# A nanobody interface with a Paenibacillus phage head-tail adapter protein

The starting design is a nanobody that lies against the strands of a phage head-tail adapter protein from Paenibacillus, mainly through its CDR3 loop. All structures and outcomes here are computed rather than measured, so every effect on binding is a prediction.

Target sequence: MLHFMQQSCTIRRLKVTWDEYNSPTSEEWITLGKVRSRWRRKQFQALGPDANGAKHQVRERYRLYLPLWADIQAGDLVYAQHDPEPFEVSASCRIGTSHKEVEVERVRSL

Starting nanobody, numbered sequentially rather than by an antibody scheme: QVQLVESGGGLVQAGGSLRLSCAASGRTDSIRAMGWFRQAPGKEREFVAAINWNDGKTYYADSVKGRFTISRDNAKNTVYLQMNSLKPEDTAVYYCAASYSYSRAYYFPKYYDYWGQGTQVTVSS

The two are predicted to dock like this:
């Protein structure tokens, strides 16, 4: 594991429950585990007021560095250590020689 | 700050076709997914179709597969729902929705951040 990956993150994946008619009835986010990670901020984008016009929203984007063995894919949720608001893996996993890189983003109200 | 306006609803005979449109305006560069839901009287709002805004992948309720097609225009600000082989049970108010998230839970209304006003579709027998 790379020395600079000092922060823990938790990865969750969606499981949808379907009835006998293949209609979705419920969903659950399954915890896959904790992994070491490094976070590099890429962007902070102001989105303006939310749908109700009350709170300003921002989009935060990070590049996330993970061990090669990490089980992560687009659509997974990633929780930074000590932060209850998750990021979503936005696609693209770049695999290097010693690590994986994914991009994660979230919309947060201020 | 995304506004959604549906159009194209109306009355149609069973077996007929309609094409719904949903025009998005405002901060549309922030959209990651769009979808269609419907609500019949006395029922809860149900999933119809969704499209991932970036890669164009589509998702359908089983009740409409093969009959309905969701698509988007080249400018990526409008989505369509082509509804063929309509049945009386398709009668409902159809709502367009948009999400800031790529969440794979396209099937559930709670993951959508913006909603249109709805357009009535009535299928007569």
């Amino acid at each position: 594991m790379l020395h600079f990956m000092q922060q823990s993150c938790t990865i969750r994946r969606l499981k949808v429950t379907w009835d006998e008619y293949n209609s979705p009835t419920s969903e659950e986010w399954i915890t896959l585990g904790k992994v070491r990670s490094r976070w590099r901020r890429k962007q902070f984008q102001a989105l303006g007021p939310d749908a109700n016009g009350a709170k300003h929203q921002v989009r935060e984007r990070y590049r996330l560095y993970l061990p090669l063995w990490a089980d992560i894919q687009a659509g997974d949720l990633v929780y930074a250590q000590h932060d209850p608001e998750p990021f979503e893996v936005s696609a693209s996993c770049r695999i290097g020689t010693s690590h994986k890189e994914v991009e994660v983003e979230r919309v947060r109200s201020l | 700050q995304v506004q959604l306006v549906e159009s194209g609803g109306g009355l149609v005979q069973a077996g007929g076709s309609l094409r719904l449109s949903c025009a998005a305006s405002g901060r549309t560069d922030s959209i990651r997914a769009m979808g269609w839901f419907r609500q019949a009287p006395g029922k809860e709002r149900e999933f119809v179709a969704a499209i991932n805004w970036n890669d164009g992948k589509t998702y359908y309720a089983d009740s409409v597969k093969g009959r309905f097609t969701i698509s988007r225009d080249n400018a990526k600000n409008t989505v369509y729902l082509q509804m063929n082989s309509l049945k009386p049970e398709d009668t409902a108010v159809y709502y367009c929705a948009a999400s800031y998230s790529y969440s794979r839970a396209y099937y559930f209304p709670k993951y959508y951040d913006y909603w249109g006003q709805g357009t009535q579709v009535t299928v007569s027998s």

Binder residues 100 to 104 run past the target's Q57, E88 and G75, while residues 107 to 111 meet a surface that includes V16, P24, E27 and W29. CDR1 reaches the target's R59 and E105, and framework residue D62 hydrogen-bonds to the target's N22. Each step makes one mutation in the running best, which is initially this design.

## The CDR3 face

The first step is Y111E, at a tyrosine that hydrogen-bonds to the target's E27 and W29 and rests against E27. Modeling suggests that the mutation greatly loosens binding relative to the running best. No reliable pose emerges, but a shorter, acidic side chain would plausibly lose those bonds and repel E27.

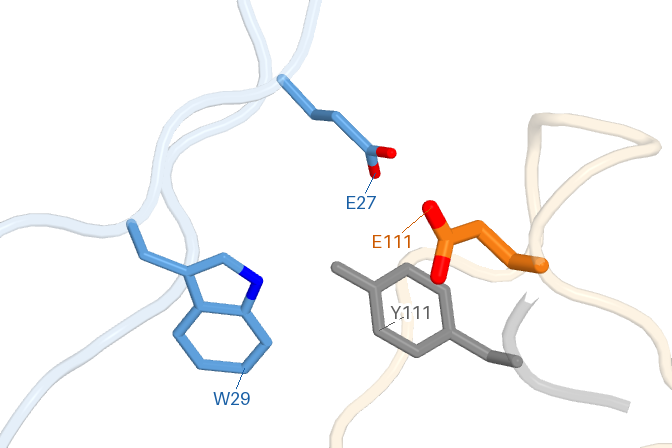
Y111E beside target E27 and W29, with the old side chain in gray, the new one in orange and target residues in blue. Each close-up shows one of several predicted models, with close polar atoms joined by dashes; the discussion ignores those that don't recur across predictions.

F108Y adds a hydroxyl to a ring that lies against the target's V16 and the stretch from P24 to E27. Given this mutation, the model expects sharply diminished binding. The variant cannot be placed with confidence; the site may lack room for a hydroxyl, or a partner to bond with it.

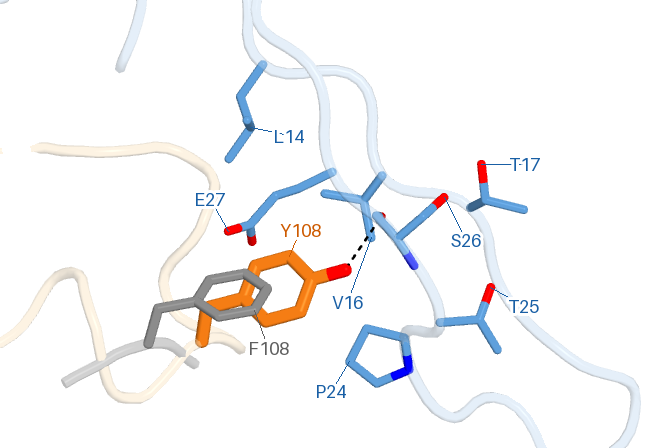
F108Y among target residues including V16 and P24 to E27.

Y102F removes the hydroxyl from a residue that leans on the target's S90 and makes a backbone hydrogen bond to E88. When it is applied, predicted binding strengthens, and the variant becomes the running best. The backbone bond persists, and the ring now meets the target's L77, a nonpolar neighbor that probably suits phenylalanine better.

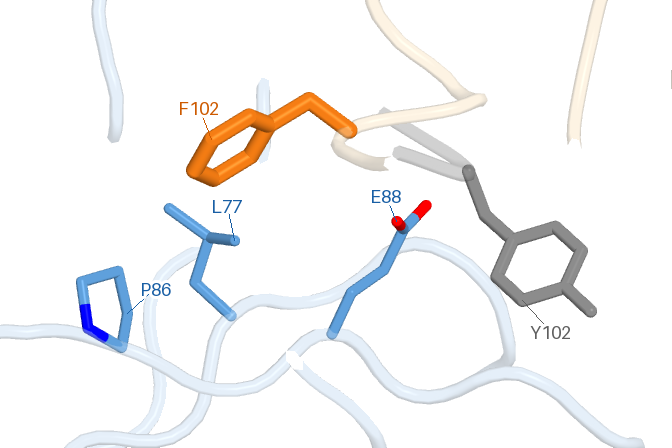
Y102F near target L77, P86 and E88, with the old binder overlaid on the new pose.

S101K replaces a serine that now only grazes the target's E88. The variant roughly keeps its predicted affinity and is not carried forward. The lysine reaches the target's V107, while binder F102 loses its backbone bond to E88, so gain and loss may cancel.

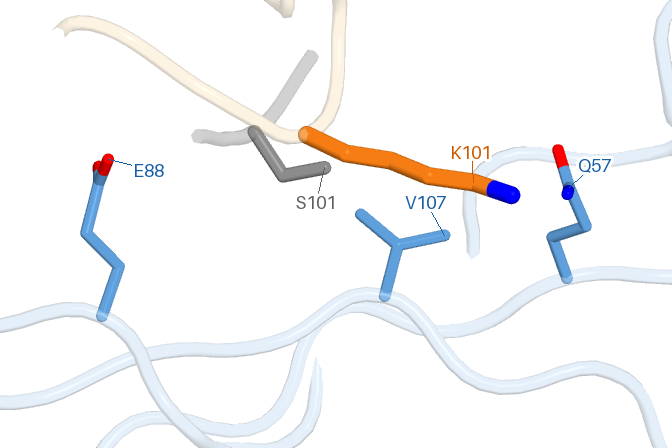
S101K with target Q57, E88 and V107.

Y114F alters a tyrosine resting on A51 in a target loop. The modeled complex suggests that binding is essentially unchanged, and the running best retains tyrosine. Phenylalanine also rests on A51, and binder S101 gains a hydrogen bond to the target's E88. The hydroxyl at position 114 appears dispensable.

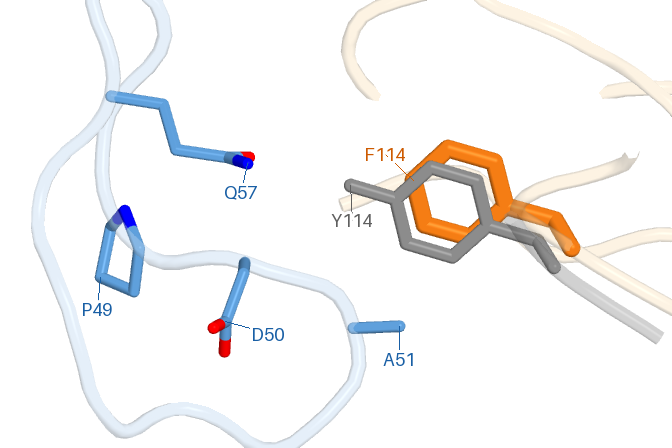
Y114F beside target P49, D50, A51 and Q57.

A105W puts a large ring system in place of a methyl group that brushes the target's L14 and W29. Here the model expects diminished binding, although the tryptophan lies against the target's L14, V16 and W29. These added contacts do not explain the loss; accommodating the bulk may strain the loop.

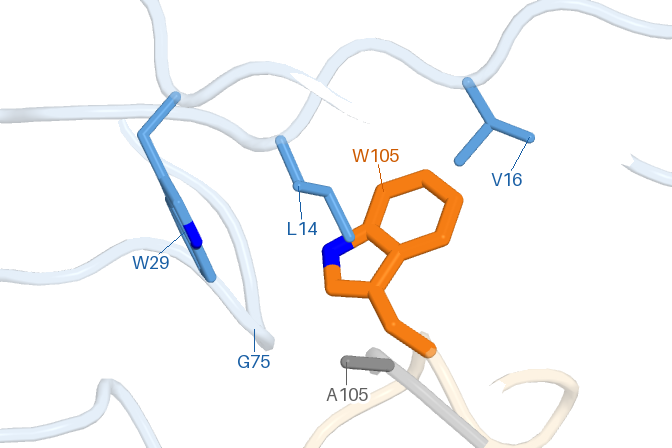
A105W with target L14, V16, W29 and G75.

## Charged and polar side chains in CDR1 and CDR3

R32S shortens a CDR1 arginine that forms a salt bridge with the target's E105 but also lies against the like-charged R59. With this mutation, binding is predicted to weaken. The serine hydrogen-bonds to R59, and binder S101 to the target's E88. Losing the salt bridge and the arginine's packing probably costs more than these bonds and any relief from repulsion return.

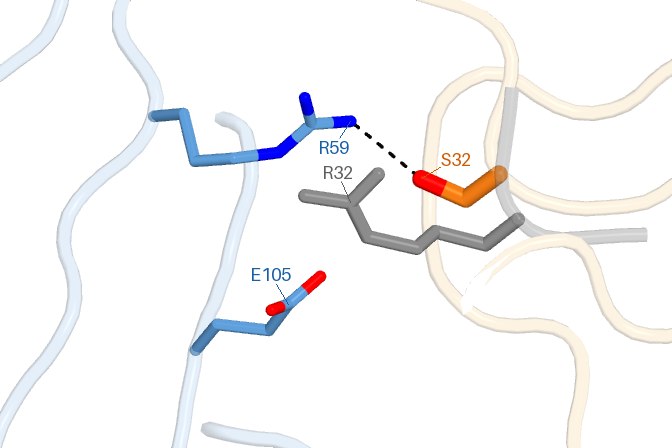
R32S beside target R59 and E105.

R104Y exchanges a CDR3 arginine that hydrogen-bonds to the backbone of the target's A74 and touches G75. The variant gains greatly in predicted affinity and becomes the running best, carrying Y102F with it. The tyrosine covers the target's A74, G75 and E88 and makes a backbone hydrogen bond to E88. Binder F102 gives up its own bond to E88, and binder Y100 leaves the target's V107. Alanine and glycine leave the target's backbone accessible, and a flat ring probably covers such a surface better than a flexible arginine.

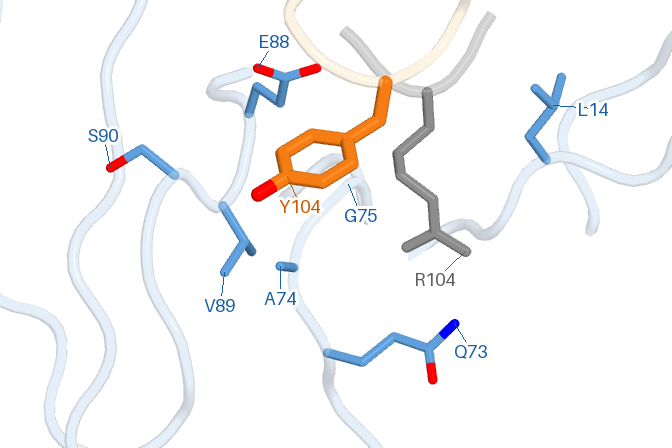
R104Y among target residues including A74, G75 and E88.

Y111F removes only the hydroxyl from a tyrosine that now both packs against and hydrogen-bonds to the target's E27 and W29. Modeling suggests that this loosens binding severely relative to the new running best. No dependable pose is found. Since the ring is retained, the result points to the hydroxyl's hydrogen bonds as a likely anchor of the interface.

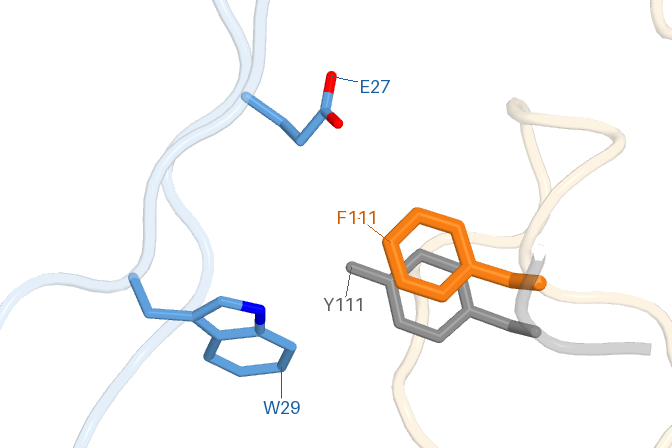
Y111F beside target E27 and W29.

D29G removes a CDR1 side chain that makes only glancing contact with the target's Q45. Given glycine here, the model expects reduced binding. The new residue just brushes the target's R59, so direct contacts explain little. Glycine may make the loop more flexible and costlier to order.

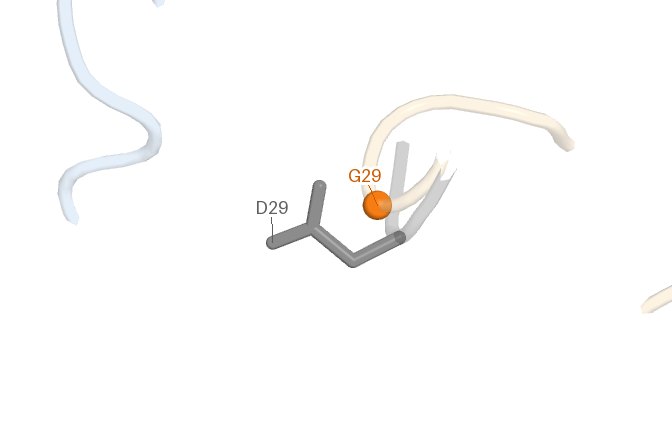
D29G with the old binder overlaid on the new pose and no target residue close enough to draw.

## The aromatic residues of CDR3 and their neighbors

Y104N substitutes a small amide for the tyrosine that covers the target's A74, G75 and E88 and shares a backbone bond with E88. When it is applied, the modeled interaction weakens. Asparagine retains only the contact with G75, consistent with a need for a broad side chain to span this patch.

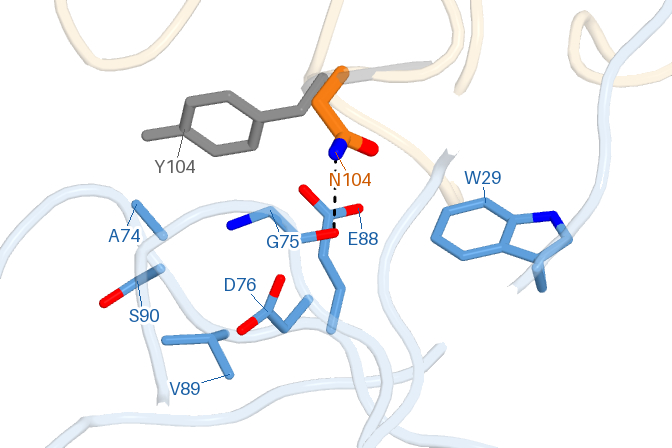
Y104N with target residues including A74, G75, D76 and E88.

Y100W enlarges a residue that, in the running best, rests on the target's L47 and makes a backbone hydrogen bond to R59. The variant loses predicted affinity. Tryptophan keeps both interactions and adds the target's Q57, but R27 in the binder's CDR1 no longer lies against L47. The larger ring may disturb the way the two loops share that leucine.

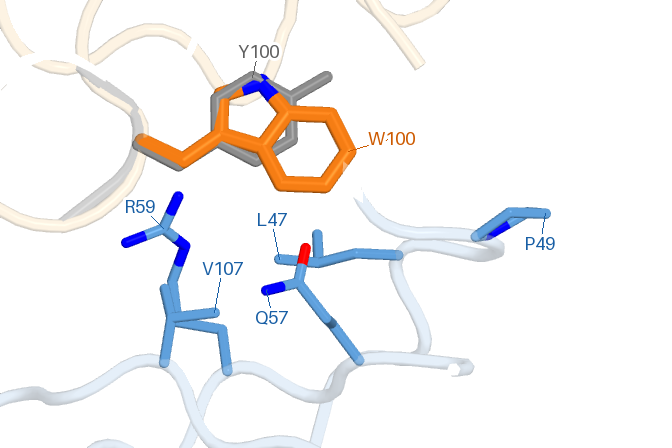
Y100W among target L47, P49, Q57, R59 and V107.

D113G replaces an aspartate that scarcely reaches the target's A51. The modeled complex suggests that the mutation loosens binding. Glycine's contact with A51 is equally marginal, while binder F102 regains its backbone bond to the target's E88 and binder F108 loses contact with the target's T25. These distant shifts suggest that the aspartate helps shape CDR3.

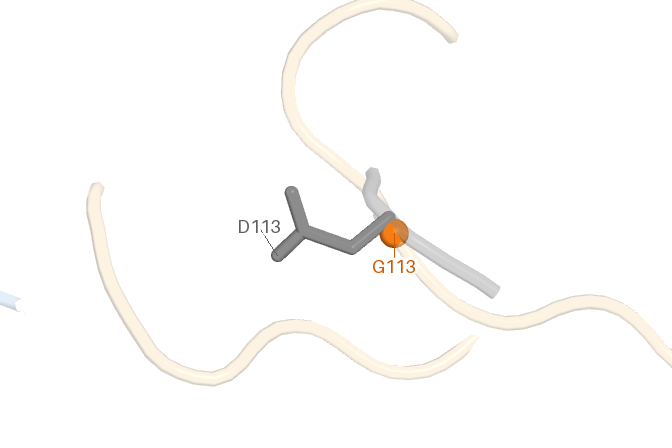
D113G, with no target residue near enough to be shown.

Y111R places a positive charge where tyrosine packs against and hydrogen-bonds to the target's E27 and W29. Given this mutation, the model expects greatly diminished binding. Arginine forms a salt bridge with E27 but loses W29. Elsewhere, binder S103 and Y104 lose hydrogen bonds to the target's E88, while binder F102 picks up E88 and S90, and binder Y100 picks up V107. Together with glutamate and phenylalanine, this implies that the site favors a hydroxyl held on a ring, which neither charge replaces.

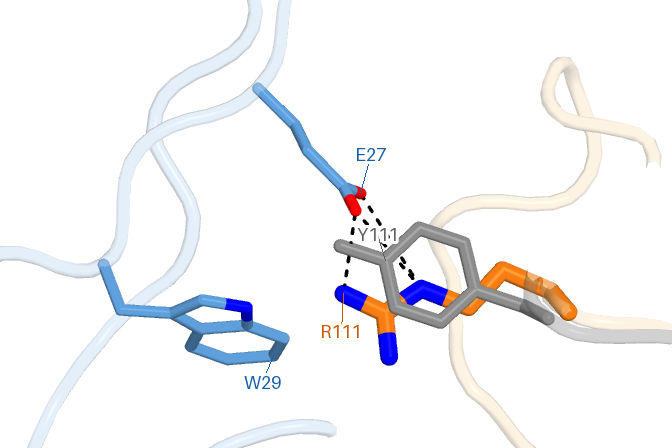
Y111R beside target E27 and W29.

F102L puts a branched side chain in place of a ring that now only skims the target's L77 and E88. With it, binding is predicted to weaken markedly. Leucine lies against E88, and the contacts do not account for so large an effect. Since phenylalanine is preferred to both tyrosine and leucine, a flat, nonpolar ring may best support the loop here.

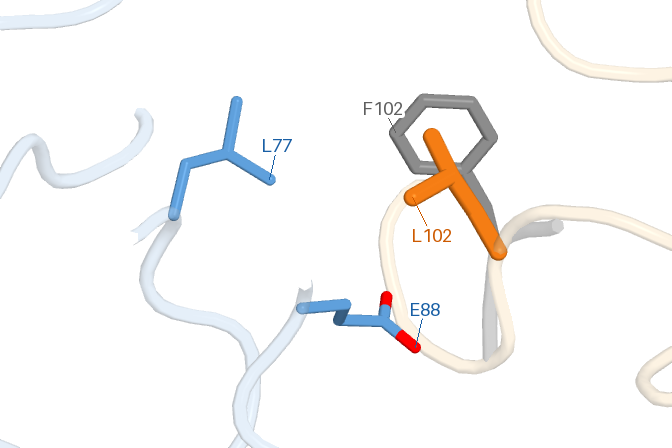
F102L with target L77 and E88.

Y107V shrinks a residue that spans the target's V16, W18 and P24. The variant loses much of its predicted affinity. Valine reaches only P24. Binder Y100 and A105 gain contacts with the target's Q57 and L14, respectively, but binder S103 loses a hydrogen bond to E88, and binder R32 comes near the target's like-charged R61. Uncovering the hydrophobic V16 and W18 is probably the main cost.

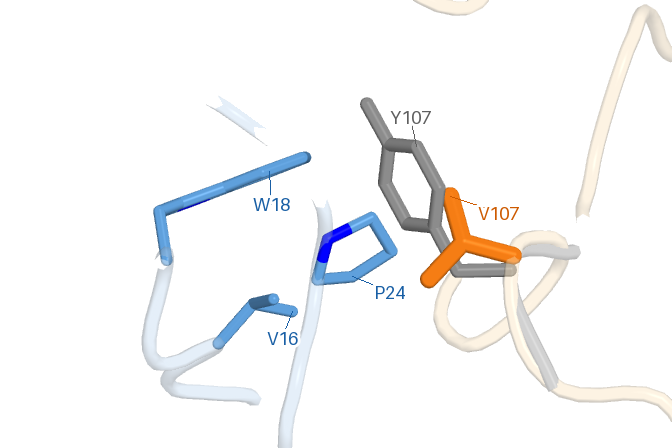
Y107V beside target V16, W18 and P24.

Y104V brings a small hydrophobic residue to the site where tyrosine covers the target's A74, G75 and E88. The modeled complex suggests looser binding than in the running best. Valine only grazes the target's L14, W29, G75 and E88, and the backbone bond to E88 disappears. Binder F108 also loses the target's T25, and binder R32 approaches the target's R61. With arginine and asparagine likewise behind tyrosine, the ring's breadth seems to matter more than hydrophobicity alone.

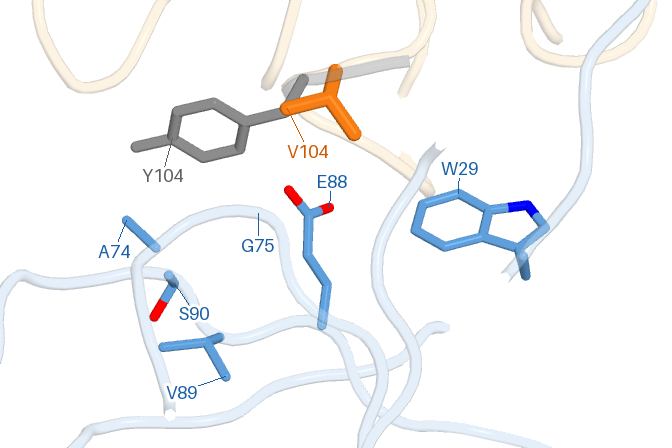
Y104V among target residues including W29, A74, G75 and E88.

## The interface as a whole

The best design overall carries Y102F and R104Y. It is predicted to bind far better than the starting nanobody, and its interface is modeled with confidence.

Final sequence: QVQLVESGGGLVQAGGSLRLSCAASGRTDSIRAMGWFRQAPGKEREFVAAINWNDGKTYYADSVKGRFTISRDNAKNTVYLQMNSLKPEDTAVYYCAASYSFSYAYYFPKYYDYWGQGTQVTVSS

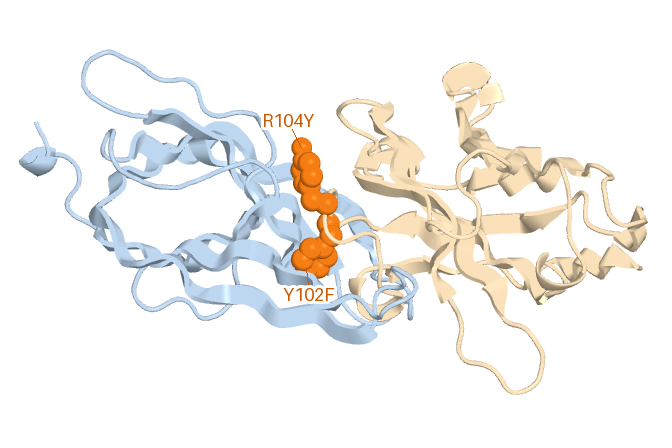
The whole final complex, with the target in pale blue, the binder in pale orange and the Y102F and R104Y side chains as orange spheres.

The predictions favor a CDR3 that lays aromatic side chains across the target's strands, with a particular ring at each site. Binder position 111 calls for tyrosine, hydrogen-bonded to the target's E27 and W29. Position 108 favors phenylalanine against the target's V16 and P24 to E27, and position 107 a ring that reaches across V16, W18 and P24. Tyrosine at 104 covers the target's A74, G75 and E88, with phenylalanine preferred nearby at 102. A hydroxyl thus has to be judged site by site: it is favored at 111, disfavored at 102 and 108, and about neutral at 114.

Around this core, the predictions favor keeping binder R32 paired with the target's E105, and binder Y100 on the target's L47. They argue against tryptophan at 100 or 105, despite the added contacts, and against smaller, nonaromatic residues at 102, 104 or 107. They also disfavor either charge at 111, and glycine in place of the binder's D29 or D113, which may support the loops while hardly meeting the target.